User: What surface does the binder cover on this S24 family peptidase from Rhodobacterales?

Target: MRHSLKASPSQLRIMHVEGDSMAPTLLNGDTVLVDMARRAPNPPGIFVLDDGIGLVAKRLEHIPNSDPPGVRVISDNKHYPEYERTADEIHIVGRIRWFAREI

Starting binder: MRVHEYELSPKELKKLLKAILKSYKKKNGKYEFYNEDDEFEEVLKAFEELIEEEEEEEEEEEEEEEQ

The two are predicted to dock like this:
């Protein structure tokens, strides 16, 4: 059934995360709801990206007054670097709308 | 941080979502929630409804295959 649906309500996905680059915001094993209809990096938020190898979660924000238009890519874990990309270099899959953590 | 899609049946996804919603509504379940968006419950309800739709279609297919 999931493969045959493409209506607007079916643009939500449940995913899970692995690693620590978004700690303490996202922790290993968290469940995330991804809204594939929300692919713009404004307002700032946490997004799922396709980096050519697989899917990753990063905090994104639009860089105002940038030419060409730019996006700041942020790992909430400060041991990881933040970096900048042009908007057309980045492949946004969707916005994370909420996440849940098993305790 | 790597992200992985769940490869769960509609029944397994519904079970997971129900457990998450139960924890949210009771505030003492197995899950803690992190979201300050006013649309949070609306988004969860829409996703639950989608999963219920998928489950109903699978049940019809299973009945046909049992014949």
């Amino acid at each position: 059934m999931r493969h045959s649906l493409k209506a607007s309500p079916s643009q939500l996905r449940i995913m899970h995360v692995e690693g620590d680059s978004m700690a303490p915001t996202l922790l290993n094993g968290d469940t995330v709801l991804v809204d594939m209809a929300r692919r713009a990096p404004n307002p700032p938020g946490i997004f799922v990206l396709d980096d050519g190898i697989g899917l990753v979660a990063k905090r994104l924000e639009h860089i105002p007054n940038s030419d060409p238009p730019g996006v700041r890519v942020i790992s909430d874990n400060k041991h990881y670097p933040e970096y900048e990309r042009t908007a057309d270099e980045i492949h946004i899959v969707g916005r994370i709308r909420w996440f849940a953590r098993e305790i | 941080m790597r992200v992985h899609e769940y490869e769960l049946s509609p029944k397994e996804l519904k079970k997971l979502l129900k457990a998450i919603l139960k924890s949210y509504k009771k505030k003492n379940g197995k899950y803690e929630f992190y979201n300050e968006d006013d649309e949070f419950e609306e988004v969860l309800k829409a996703f639950e409804e989608l999963i219920e739709e998928e489950e109903e279609e699978e049940e019809e297919e299973e009945e046909e295959e049992e014949q």

Reply: It covers the target's strand edges around His16 and Phe99, pairing a strand with each, while its helices lie over target Leu12, Ile14, Leu33 and Trp98. All structures and binding effects here are computed estimates, with no experimental test behind them.

User: What does p.Met1Ala/p.Ala19Asp do? Binder Met1 lies along target Val17 to Met22 and reaches Leu26 and Leu27; Ala19 has no lasting contact.

Reply: It is predicted to be tolerated, and the start remains the incumbent, the best design so far. Ala1 keeps backbone hydrogen bonds to target Ser21 and Ala57, suggesting that the long side chain is dispensable. Asp19 makes no lasting contact.

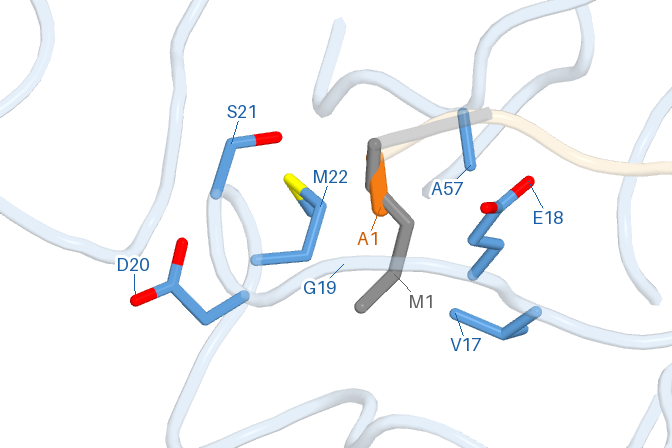
Close-up of p.Met1Ala with target Val17 to Met22 and Ala57, showing the old side chain in gray, the new in orange and the target in blue. Only one of the repeated predictions is pictured each time, with dashes for its possible hydrogen bonds; only those that persist from model to model count as bonds in the text.

User: And p.Met1Thr/p.Val3Ala? Binder Val3 rests against target Met15, Val48 and Leu55 to Ala57.

Reply: The design ranks about level, so the incumbent stays. Thr1 adds hydrogen bonds to target Ser21 and Met22, perhaps offsetting the smaller footprint of Ala3.

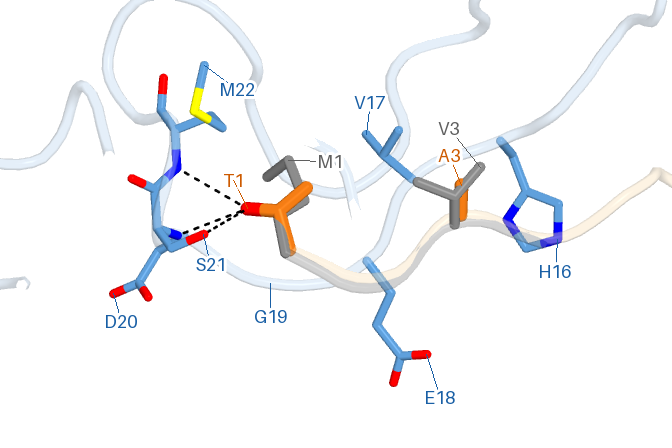
p.Met1Thr/p.Val3Ala beside target His16 to Met22.

User: What about p.Tyr6Leu/p.Ala46Met? Binder Tyr6 touches target Ile14 to His16 and hydrogen-bonds to Thr31; Ala46 has no regular partner.

Reply: This ranks far higher and becomes the incumbent. Leu6 retains target Ile14 and His16, while Met46 reaches Leu12 and Arg97. Methionine plausibly fills space that alanine leaves empty, though neither replacement is isolated.

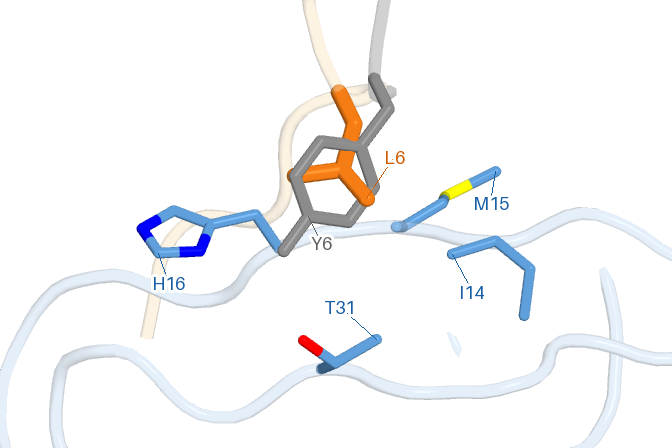
p.Tyr6Leu with target Ile14, Met15, His16 and Thr31.

User: How does p.Glu36Phe/p.Glu54Ala fare? Binder Glu36 now forms a salt bridge with target Arg95 and a backbone bond with Arg97; Glu54 has no steady partner.

Reply: It is predicted to be advantageous and is carried forward. Phe36 keeps the backbone bond and settles among target Thr25, Ile46 and Ile96 to Phe99. Burying a ring there may outweigh the salt bridge, although Ala54, still without contacts, could contribute.

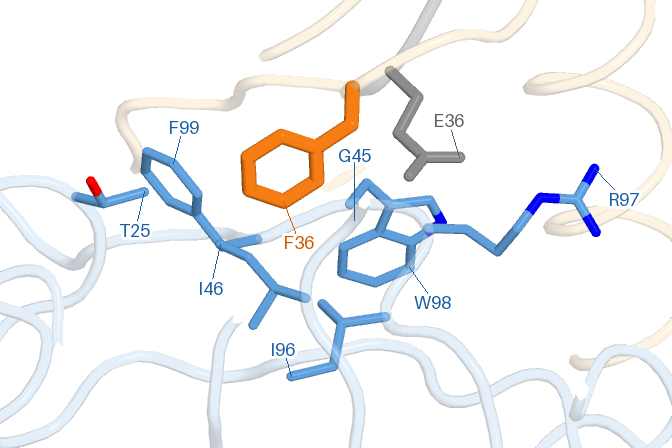
p.Glu36Phe with target Thr25, Ile46 and Ile96 to Phe99.

User: And p.Tyr34Glu/p.Asp38Ile? Binder Tyr34 pairs with and leans on target Phe99; Asp38 forms a salt bridge with Arg97.

Reply: The design is a much poorer predicted binder. Glu34 preserves the pairing, but Ile38 touches target Arg97 without balancing its charge. Losing that bridge, or placing an acid beside Phe99, could be responsible.

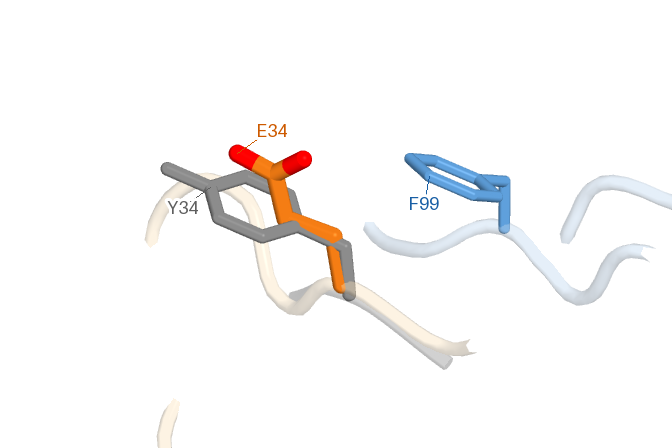
p.Tyr34Glu with target Phe99.

User: What of p.Met1Leu/p.Leu17Tyr? Binder Met1 still lies by target Val17 and Met22, and Leu17 touches Ile14.

Reply: It ranks far lower. Leu1 keeps the backbone bonds, and Tyr17 still meets target Ile14, but binder Leu13 loses that contact. The larger ring may disturb how the helix sits.

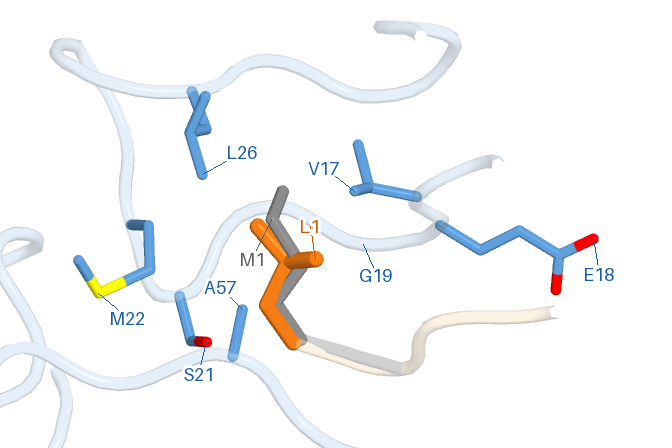
p.Met1Leu with target Val17, Ser21, Met22, Leu26 and Ala57.

User: How about p.Glu49Tyr/p.Leu50Tyr? Binder Glu49 grazes target Ser10 and Leu12; Leu50 nestles against Leu12, Ile14 and Leu33.

Reply: The pair is predicted to be severely damaging. Tyr49 finds no stable partner, and Tyr50 exchanges the hydrophobic cluster for target Pro9, probably because it fits poorly in leucine's space.

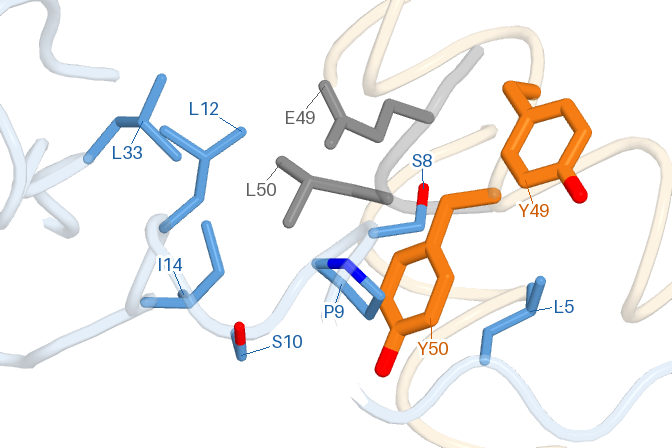
p.Glu49Tyr/p.Leu50Tyr with target Pro9, Ser10, Leu12, Ile14 and Leu33.

User: And p.Tyr34Phe/p.Glu53Arg? Binder Tyr34 sits on target Phe99; Glu53 touches Pro9 and hydrogen-bonds to Ser10.

Reply: The ranking hardly moves, and the incumbent stays. Phe34 keeps target Phe99 and adds Arg101, so the hydroxyl seems unnecessary. Arg53 bonds to the target's Leu12 backbone but approaches positive Arg13, effects that may cancel.

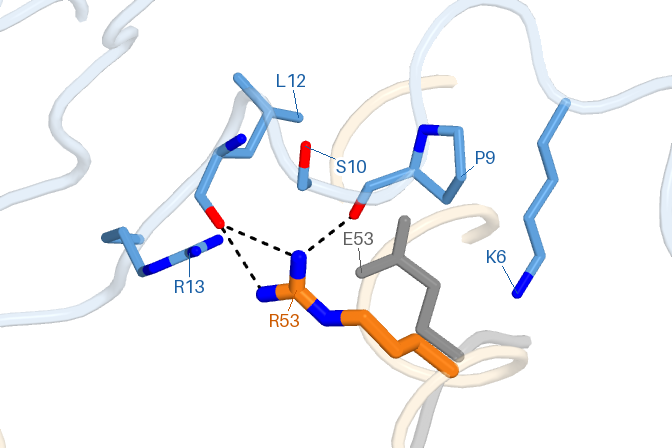
p.Glu53Arg with target Pro9, Ser10, Leu12 and Arg13.

User: What happens with p.Ile20Arg/p.Asp38Asn? Binder Ile20 touches target Ala100, and Asp38 bridges to Arg97.

Reply: This ranks lower. Arg20 adds a hydrogen bond to target Thr31, and Asn38 hydrogen-bonds to Arg97. Neutral asparagine may be a weaker partner for arginine, or the new charge at position 20 may be unwelcome.

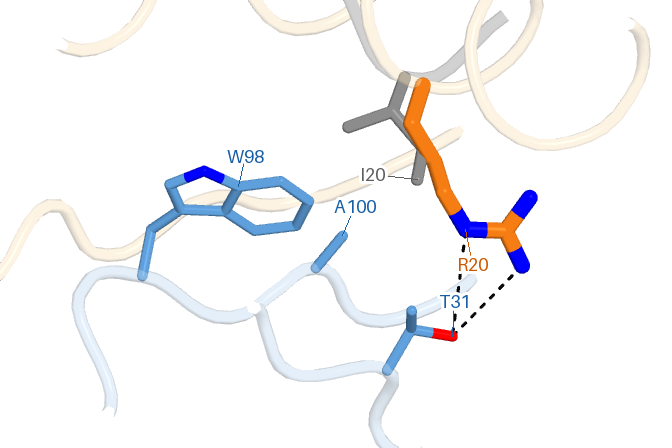
p.Ile20Arg with target Thr31, Trp98 and Ala100.

User: And p.Met1Ser/p.Glu49Ile? Binder Met1 reaches target Met22, Leu26 and Leu27, while Glu49 only skims Ser10 and Leu12.

Reply: The design is a better predicted binder and takes over as incumbent. Ser1 hydrogen-bonds to the target backbone at Ser21 and Met22, and Ile49 rests on Leu12. A small polar residue at the loop and a nonpolar one beside leucine could both help.

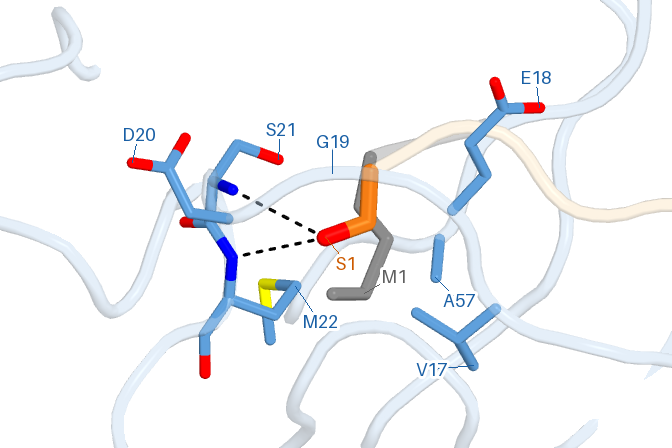
p.Met1Ser with target Val17 to Met22 and Ala57.

User: What about p.Phe47Leu/p.Glu57Leu? Binder Phe47 lies against target Trp98; Glu57 has no lasting contact.

Reply: It is predicted to be damaging. Leu47 still touches target Trp98, and Leu57 gains no partner. An aromatic ring may suit tryptophan better, or the leucine at 57 may be left exposed.

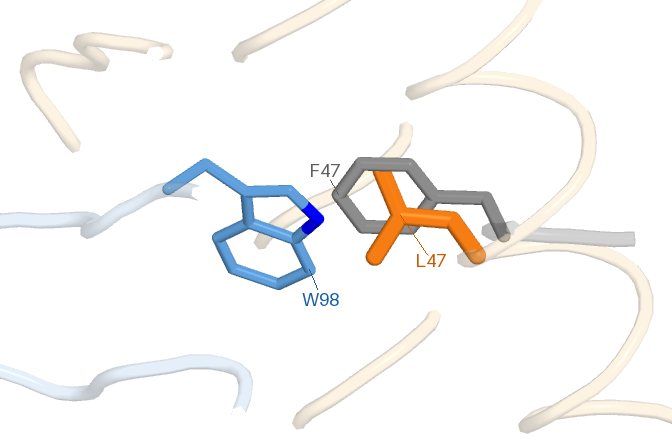
p.Phe47Leu with target Trp98.

User: And p.His4Arg/p.Phe47Met? Binder His4 pairs with target His16 and touches Glu18; Phe47 meets Trp98.

Reply: The incumbent ranks higher than this design. Arg4 gains a salt bridge to target Glu18, and Met47 stays on Trp98. The contacts show no clear cost, though losing the ring at 47 is again a candidate.

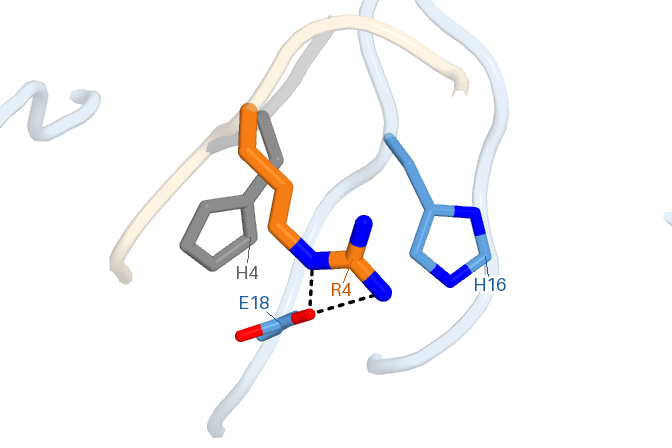
p.His4Arg with target His16 and Glu18.

User: How does p.Ser1Phe/p.Glu53Asn compare? Binder Ser1 bonds to target Ser21, Met22 and Ala57, and Glu53 to Ser10.

Reply: It ranks much lower. Phe1 loses those bonds and pairs with target Glu18 instead, while Asn53 merely brushes Ser10. The ring is probably too bulky for serine's place.

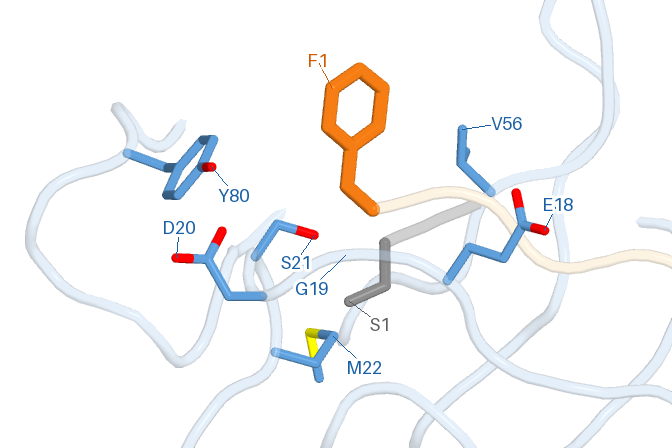
p.Ser1Phe with target Glu18 to Met22, Val56 and Tyr80.

User: And p.Tyr34Gln/p.Glu63Val? Binder Tyr34 pairs with target Phe99; Glu63 has no regular partner.

Reply: This is predicted to be tolerated, leaving the incumbent in place. Gln34 keeps both the pairing and the contact with target Phe99, and Val63 gains none. Position 34 apparently needs no ring.

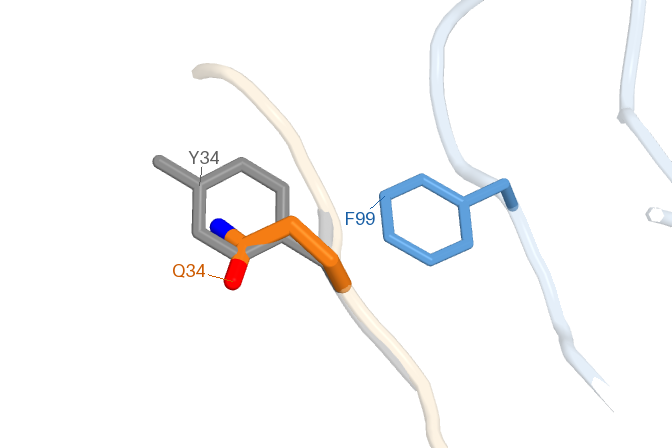
p.Tyr34Gln with target Phe99.

User: What does p.Leu17Asp/p.Asn35Val do? Binder Leu17 touches target Ile14; Asn35 grazes Arg97 and Trp98.

Reply: It gives a far poorer predicted binder. Val35 remains marginal, while Asp17 and binder Leu13 both lose target Ile14. A charge in this hydrophobic patch is the likelier cause.

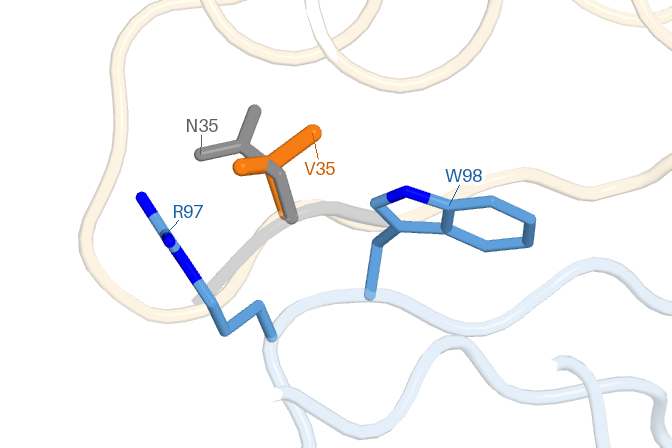
p.Asn35Val with target Arg97 and Trp98.

User: And p.Asn35Leu/p.Glu56Asn? Binder Asn35 lightly touches target Arg97 and Trp98; Glu56 has no steady contact.

Reply: The design ranks lower. Leu35 now rests on target Trp98, Asn56 finds no partner, and binder Tyr31 loses target Ala100. These contacts do not readily explain the drop.

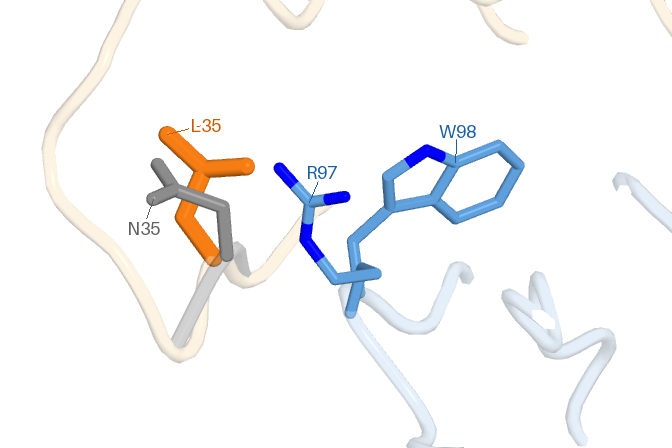
p.Asn35Leu with target Arg97 and Trp98.

User: What about p.Met46Glu/p.Glu56Leu? Binder Met46 lies among target Leu12, Leu33, Arg97 and Trp98; Glu56 is without a partner.

Reply: The pair is predicted to be damaging. Glu46 forms a salt bridge with target Arg97 but loses Trp98, and Leu56 adds no contact. The bridge may not repay burying a charge beside leucines.

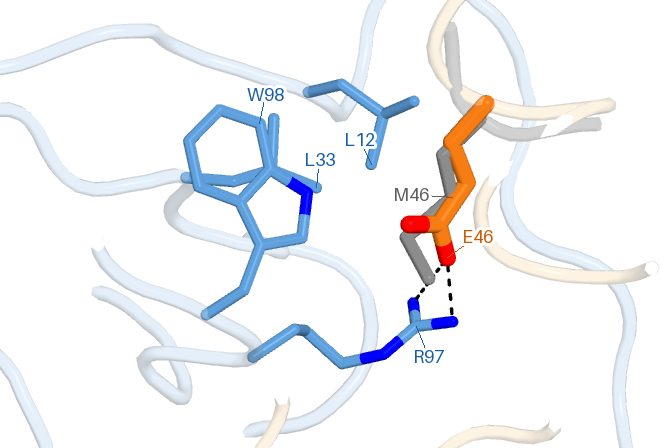
p.Met46Glu with target Leu12, Leu33, Arg97 and Trp98.

User: And p.Glu5Arg/p.Asp38Asn? Binder Glu5 touches target Met15, and Asp38 bridges to Arg97.

Reply: This is a poorer predicted binder. Arg5 sits near target Arg13, and Asn38 offers Arg97 hydrogen bonds without a countercharge. Both plausibly worsen the charge match.

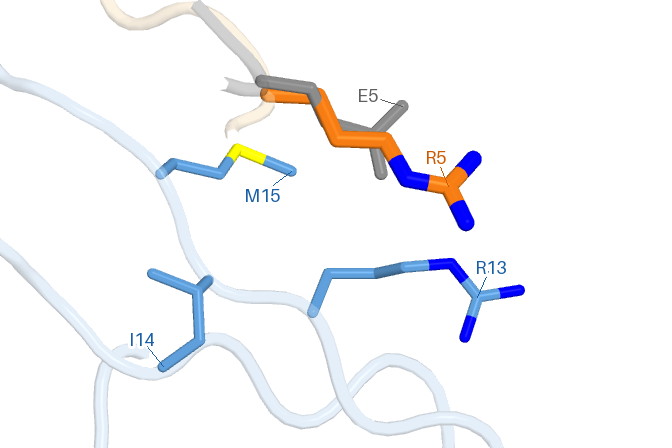
p.Glu5Arg with target Arg13, Ile14 and Met15.

User: Which design is best overall?

Reply: The incumbent, carrying p.Met1Ser/p.Tyr6Leu/p.Glu36Phe/p.Ala46Met/p.Glu49Ile/p.Glu54Ala, ranks far higher than the start, and its interface is modeled with confidence.

Final binder: SRVHELELSPKELKKLLKAILKSYKKKNGKYEFYNFDDEFEEVLKMFEILIEEAEEEEEEEEEEEEQ

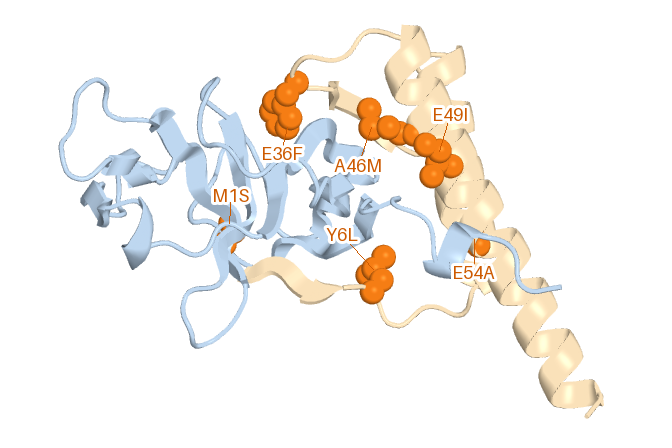
The final complex, with the target pale blue, the binder pale orange and side chains that differ from the start as orange spheres.

User: What does this target want from a binder?

Reply: The predictions favor backbone pairing from binder positions 1 to 4 and 30 to 36, supported by well-fitted hydrophobic side chains. On the binder, that means Phe36 by target Ile46 and Phe99, Leu17 on Ile14, Phe47 on Trp98, and Met46, Ile49 and Leu50 around Leu12. Leu6 belongs to the largest predicted gain. They also favor a small residue such as serine at position 1 and an acid at 38, facing target Arg97, while position 34 accepts tyrosine, phenylalanine or glutamine.

They disfavor bulky rings at binder positions 1, 17 and 50, acids at 17 and 46, and arginine at 5. Because the replacements come in pairs, each single-position preference remains an inference.